An arginine on a loop near the start of the chain puts a positive charge at one edge of this site on a bacterial Fido domain-containing protein. Much of the remaining surface is helical, and a 94-residue minibinder meets it mainly through its own first two helices. All structures and changes in binding described here are predicted, and none has been measured.

Target sequence: MGAAPSVTRPLRFLSPEQIIAIHDTLLGATGGRGGGGHRGAAYEGVDAAAQAVKNSYYETLEELAAACAVYIVQGHVFAGGNKRTGAAAMLTFLRANGGRTAISADHLAAMMIELQRRAESGEDVGRLVRSIAADLARRPPRSRRPR

Starting binder sequence: EKGLYKALFKFLGPNLNEKKALALLNGLFKFALIYAKDKMKQEGLSKEEAAKEGIDFFEAIMDDLIEVLDDKKLKKKMKKKTEEKKNEFEDYLD

The first variant combines two binder mutations, A7N and E43Q. A7, in helix 1, rests against target A105, while E43, in helix 2, forms a salt bridge with that loop arginine, R12. Predicted binding is reduced, so the starting design stands. N7 hydrogen-bonds to the backbone of target I103 and A105, but Q43 has no lasting contact. Losing the charge pair probably outweighs the new bonds, though the two effects are not separated.

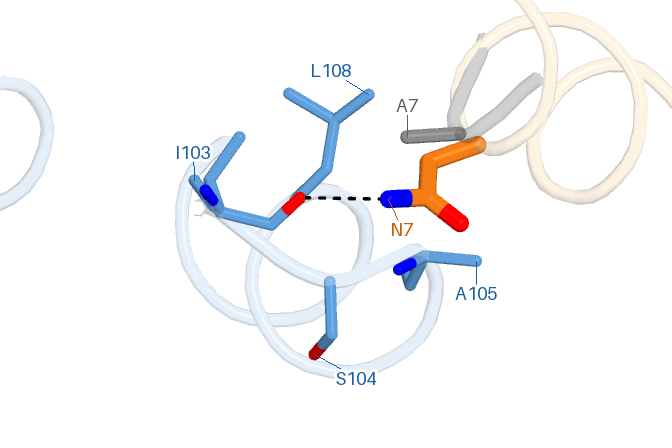
A7N beside target I103, S104, A105 and L108, with the old side chain gray, the new one orange and target residues blue. Here and below, any dashes link polar atoms that lie close in one sampled model; the discussion ignores those that don't recur across predictions.

A7Q changes only the alanine that lies against target A105. Predicted binding is unchanged, and the mutation is not kept. The glutamine touches target S104 and A105 and hydrogen-bonds to the latter's backbone, which may merely repay the cost of taking an amide out of water.

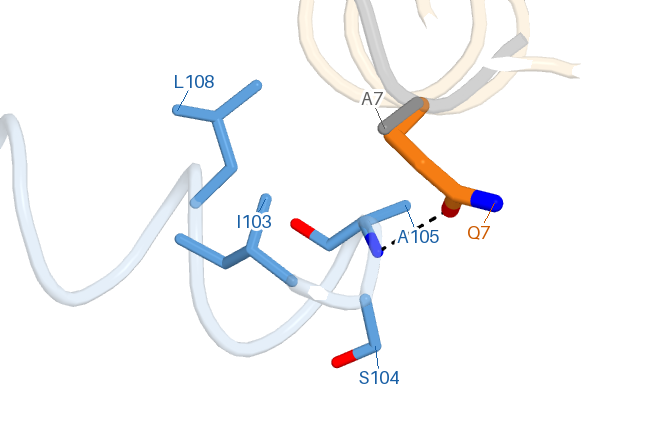
A7Q with target I103, S104, A105 and L108.

V68F enlarges a helix 3 valine that has no persistent contact with the target. The variant performs about equally in silico, and valine stays. The phenylalanine finds no partner either, presumably because the position lies away from the interface.

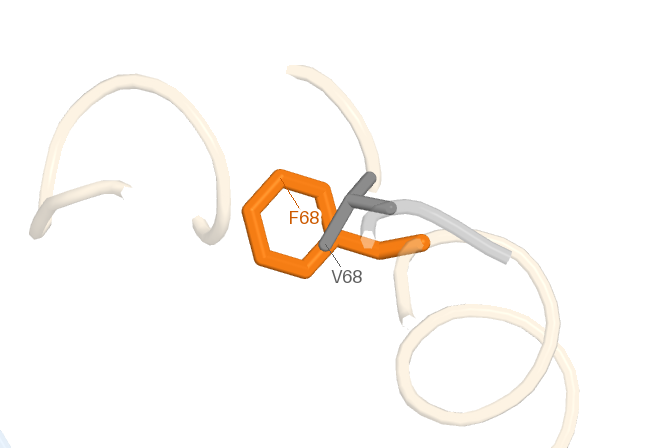
V68F, with no target residue near enough to draw.

K39L replaces a helix 2 lysine that lies against target R12, bringing two positive charges close together. Predicted binding is much stronger, and this becomes the best design so far. Leucine keeps the contact with R12 without the charge, so relief of repulsion is the likely reason. Further along the helix, binder L28, F31 and I34 gain contacts with target T25, A21 and E17, respectively.

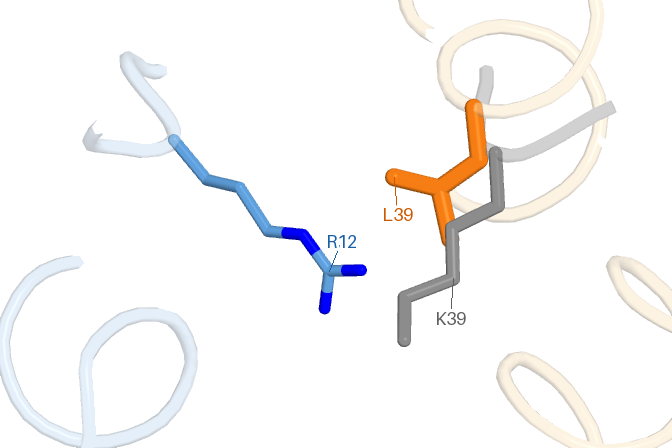
K39L next to target R12.

On that background, I34H swaps out a helix 2 isoleucine that sits against target E17 and Q18. The variant is a poorer predicted binder and is dropped. Histidine only grazes Q18, and binder F31 loses target A21. The flat, polar ring seems to fit this stretch of helix less well.

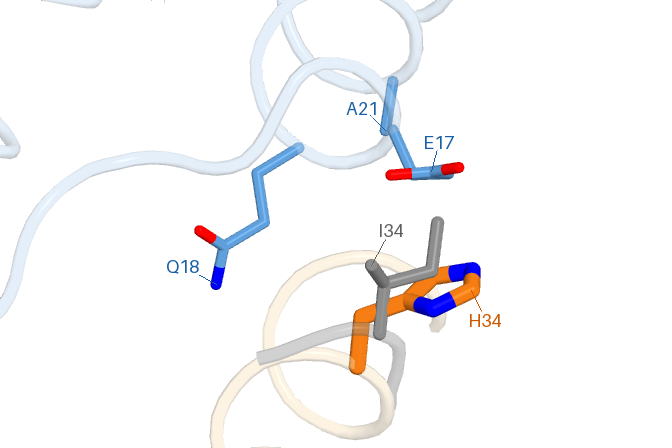
I34H with target E17, Q18 and A21.

L4I and I34Q come together, changing a loop leucine that touches target L91 and R95 and the same isoleucine beside target E17 and Q18. The pair outperforms the best design so far in silico, and both are carried forward. I4 meets target L94, R95 and T101, while Q34 retains E17 and Q18. Binder A7 also reaches target I103, and binder D38 adds a hydrogen bond to target Q18. A branched side chain may suit the first patch and a flexible amide the second, but neither mutation can be credited alone.

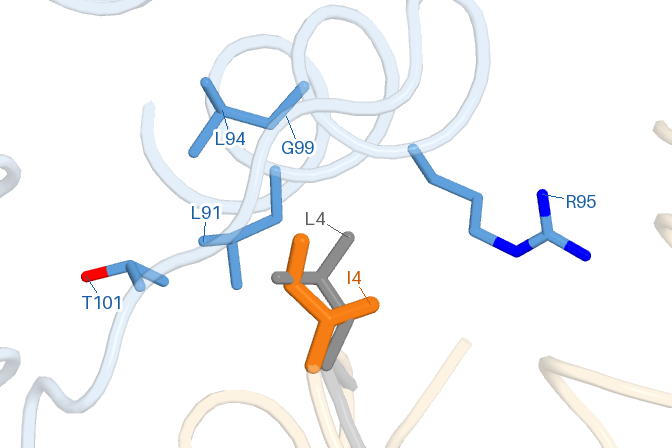
L4I among target L91, L94, R95, G99 and T101.

L28W puts a large aromatic side chain in place of a helix 2 leucine that contacts target T25. Predicted binding is improved, and W28 joins the best design so far. The tryptophan spans target I22 as well as T25, and covering more nonpolar surface plausibly explains the gain. Elsewhere, binder F57 picks up target A96, while binder A7, F31 and D38 give up packing against target A105, A21 and Q18, respectively.

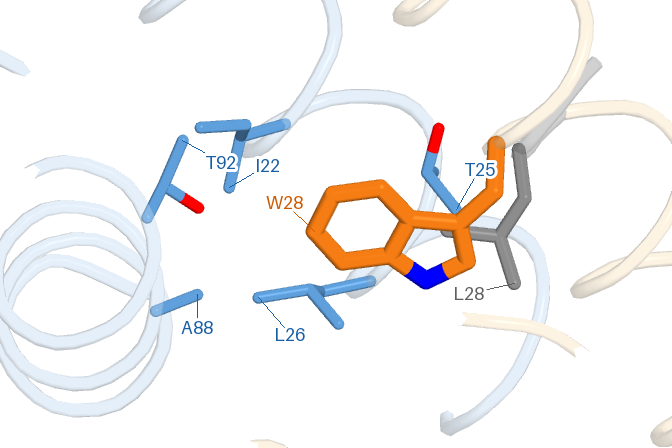
L28W with target I22, T25, L26, A88 and T92.

In helix 1, L12Q alters a leucine nestled against target L26, T30 and R84. This variant is predicted to bind worse, so leucine remains. Glutamine makes only glancing contact with the same residues. The patch probably favors a hydrophobic partner, since even threonine and arginine offer nonpolar carbons to pack against.

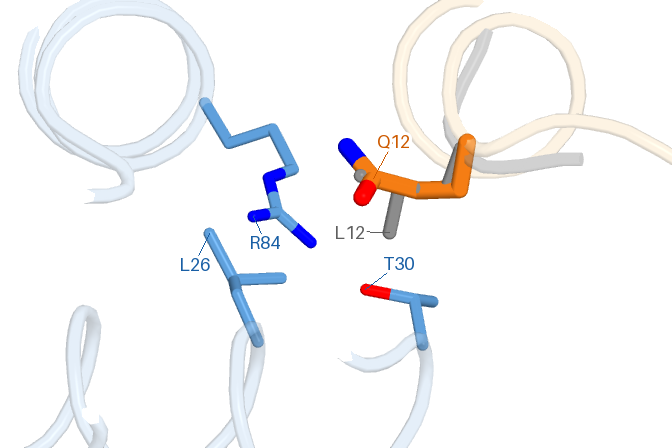
L12Q facing target L26, T30 and R84.

The next variant pairs L8F with D56N. L8, in helix 1, touches target A88, and D56, in helix 3, just brushes target R95. Predicted binding stays about level, and neither mutation is adopted. F8 reaches target L26, A87, A88, L91 and L108, binder W28 gains A88, and N56 remains marginal. The wider contacts do not explain the lack of improvement.

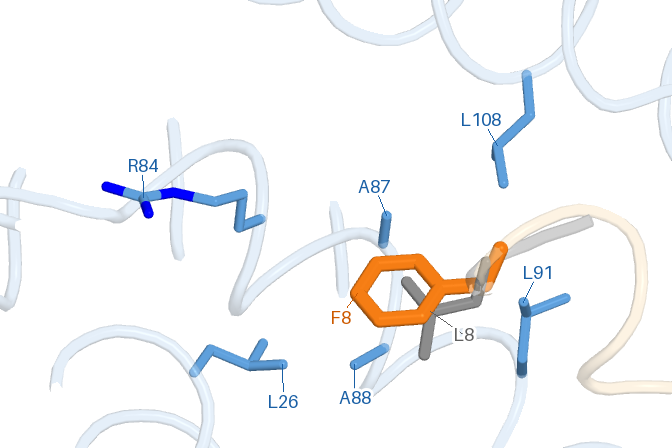
L8F among target L26, R84, A87, A88, L91 and L108.

F57I removes a helix 3 ring that lies across target T92, R95 and A96. The variant is predicted to bind about as well, and F57 is retained. Isoleucine holds only R95, and binder Y35 loses its hydrogen bond to target R12. New contacts from binder F31 to target A21 and from Y35 to target Q18 may compensate.

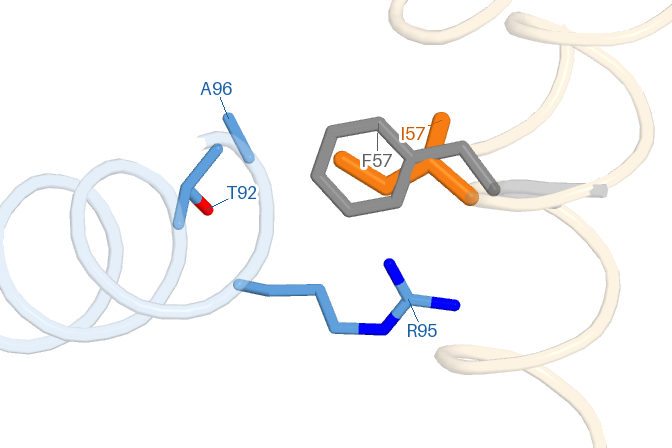
F57I with target T92, R95 and A96.

I4F and D38N alter two separate parts of the interface. Binder I4 sits against target L91, L94, R95 and T101, and D38, in helix 2, hydrogen-bonds to target S15 and Q18. Predicted binding is much weaker, and both mutations are discarded. F4 keeps the old partners and adds target R100, but N38 hardly reaches S15 or Q18. Binder G27 and W28 also lose target T25, and Q34 loses target E17. The missing hydrogen bonds may loosen helix 2, although the bulkier F4 could also shift the binder.

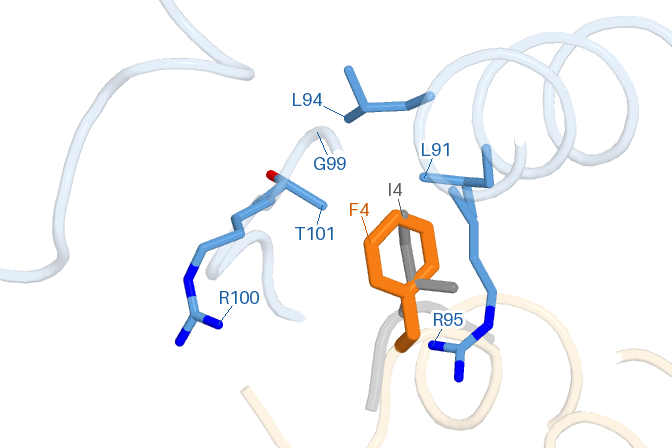
I4F beside target L91, L94, R95, G99, R100 and T101.

Y5A and Q34N both shorten side chains. Y5, in helix 1, hydrogen-bonds to target T92 and lies against T92 and R95, while Q34 contacts target E17 and Q18. The variant underperforms by a wide margin in silico and is set aside. Neither new residue keeps a stable contact. Binder G27 and W28 again lose target T25, and D38 loses its bond to target S15. Both replacements look too short for their partners, but their shares of the loss are unknown.

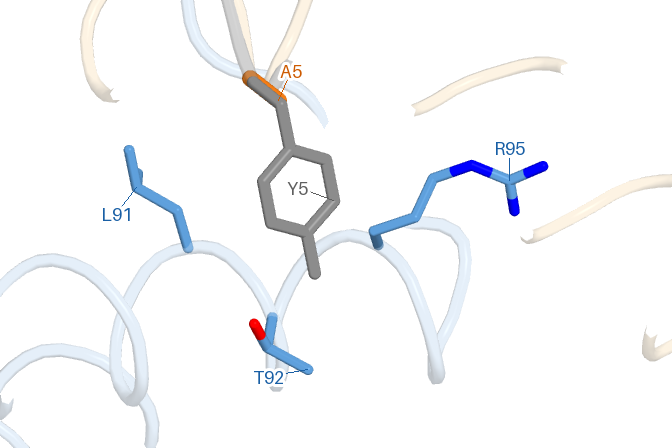
Y5A with target L91, T92 and R95.

F11T exchanges a helix 1 phenylalanine, in contact with target R84, L108 and A109, for a small polar residue. Predicted binding is essentially unchanged, and the best design so far keeps F11. Threonine touches only target A105, and binder L12 loses target R84. The ring apparently contributes less than its contacts suggest.

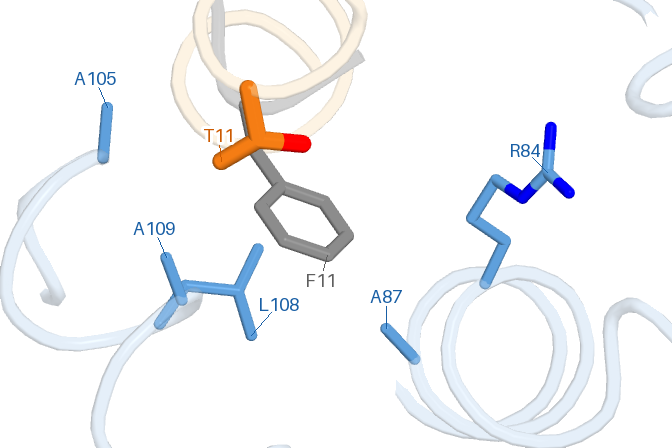
F11T near target R84, A87, A105, L108 and A109.

F11L changes that phenylalanine again, together with F31Y in helix 2, where the original ring meets target Q18, I22 and T92. The result is a comparable predicted binder, and neither mutation is carried forward. L11 contacts target A105, L108 and A109. Y31 keeps the ring's partners, adds target A21 and hydrogen-bonds to Q18, while binder Y35 gains packing against target R12 and Q18. The new bond may simply replace one made with water.

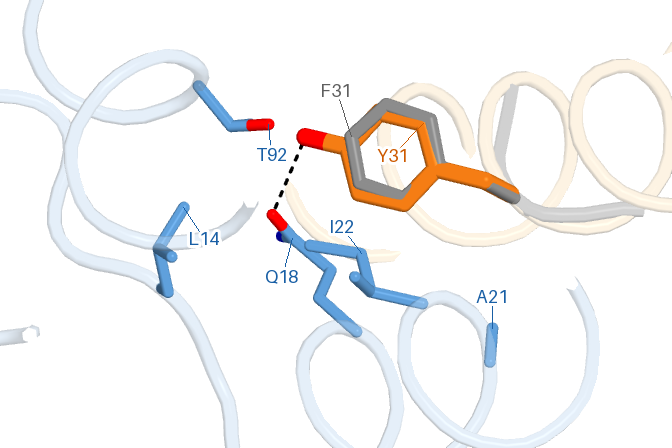
F31Y with target L14, Q18, A21, I22 and T92.

F11S trades the ring that lies on target R84, L108 and A109 for a serine. Predicted binding holds steady, and the mutation is not taken up. Serine only skims target A105 and L108, which supports the inference that this position adds little to the interface.

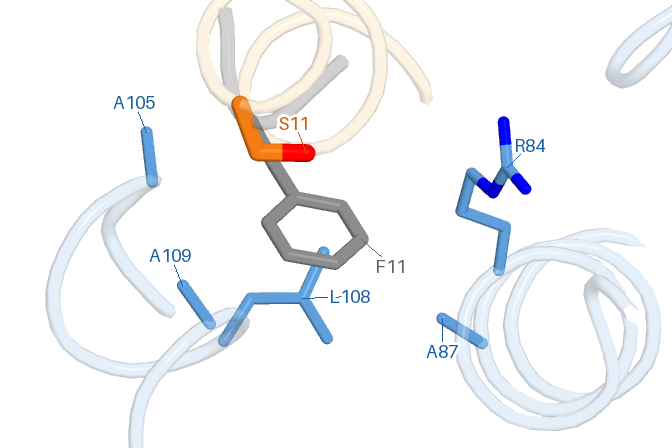
F11S near target R84, A87, A105, L108 and A109.

D38S, made alone, replaces the aspartate that hydrogen-bonds to target S15 and Q18. Predicted binding is sharply reduced, so D38 stays. Serine makes neither bond and scarcely touches Q18. Binder Q34 also loses target E17 and Q18, and Y5 no longer packs against target T92. The carboxylate probably anchors this part of helix 2, a reading consistent with the earlier variant containing D38N.

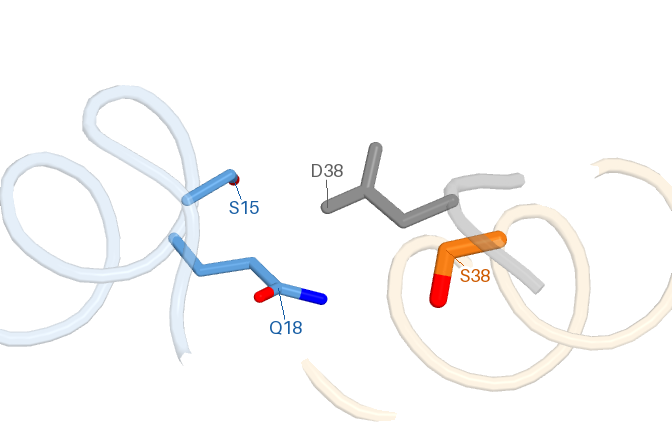
D38S beside target S15 and Q18.

The best design overall carries L4I, L28W, I34Q and K39L. It is predicted to bind far better than the starting design, and its interface is modelled with confidence.

Final binder sequence: EKGIYKALFKFLGPNLNEKKALALLNGWFKFALQYAKDLMKQEGLSKEEAAKEGIDFFEAIMDDLIEVLDDKKLKKKMKKKTEEKKNEFEDYLD

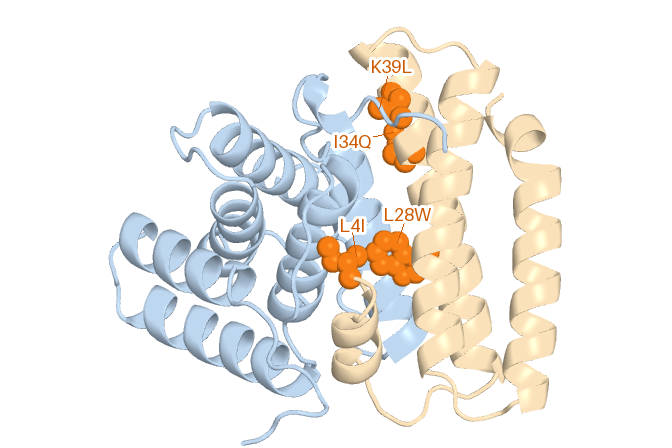
The final complex, with the target pale blue, the binder pale orange and side chains that differ from the start as orange spheres.

The predictions favor a binder whose helix 2 matches the target's surface from R12 to T25. Near target R12, that means an uncharged side chain such as leucine at binder position 39, and probably an acid at 43. In the final model, binder E43 and E53 both form salt bridges with this arginine, and Y35 hydrogen-bonds to it. Aspartate is favored at 38, where it bonds to target S15 and Q18, and tryptophan at 28, where it covers target I22 and T25. Position 34 appears to need a side chain that stays against target E17 and Q18, as glutamine and isoleucine do.

Toward the binder's N-terminus, the predictions favor a hydrophobic leucine at 12. They also point to isoleucine at 4 and tyrosine at 5, though that evidence comes only from paired mutations. Position 11 tolerates smaller or polar residues and 57 accepts isoleucine, while variants with extra contacts at 7, 8 or 31 bring no predicted gain. The changes to avoid are a positive charge beside target R12, a polar residue such as glutamine at binder position 12, histidine at 34 and loss of the carboxylate at 38, along with shortening positions 5 and 34 together.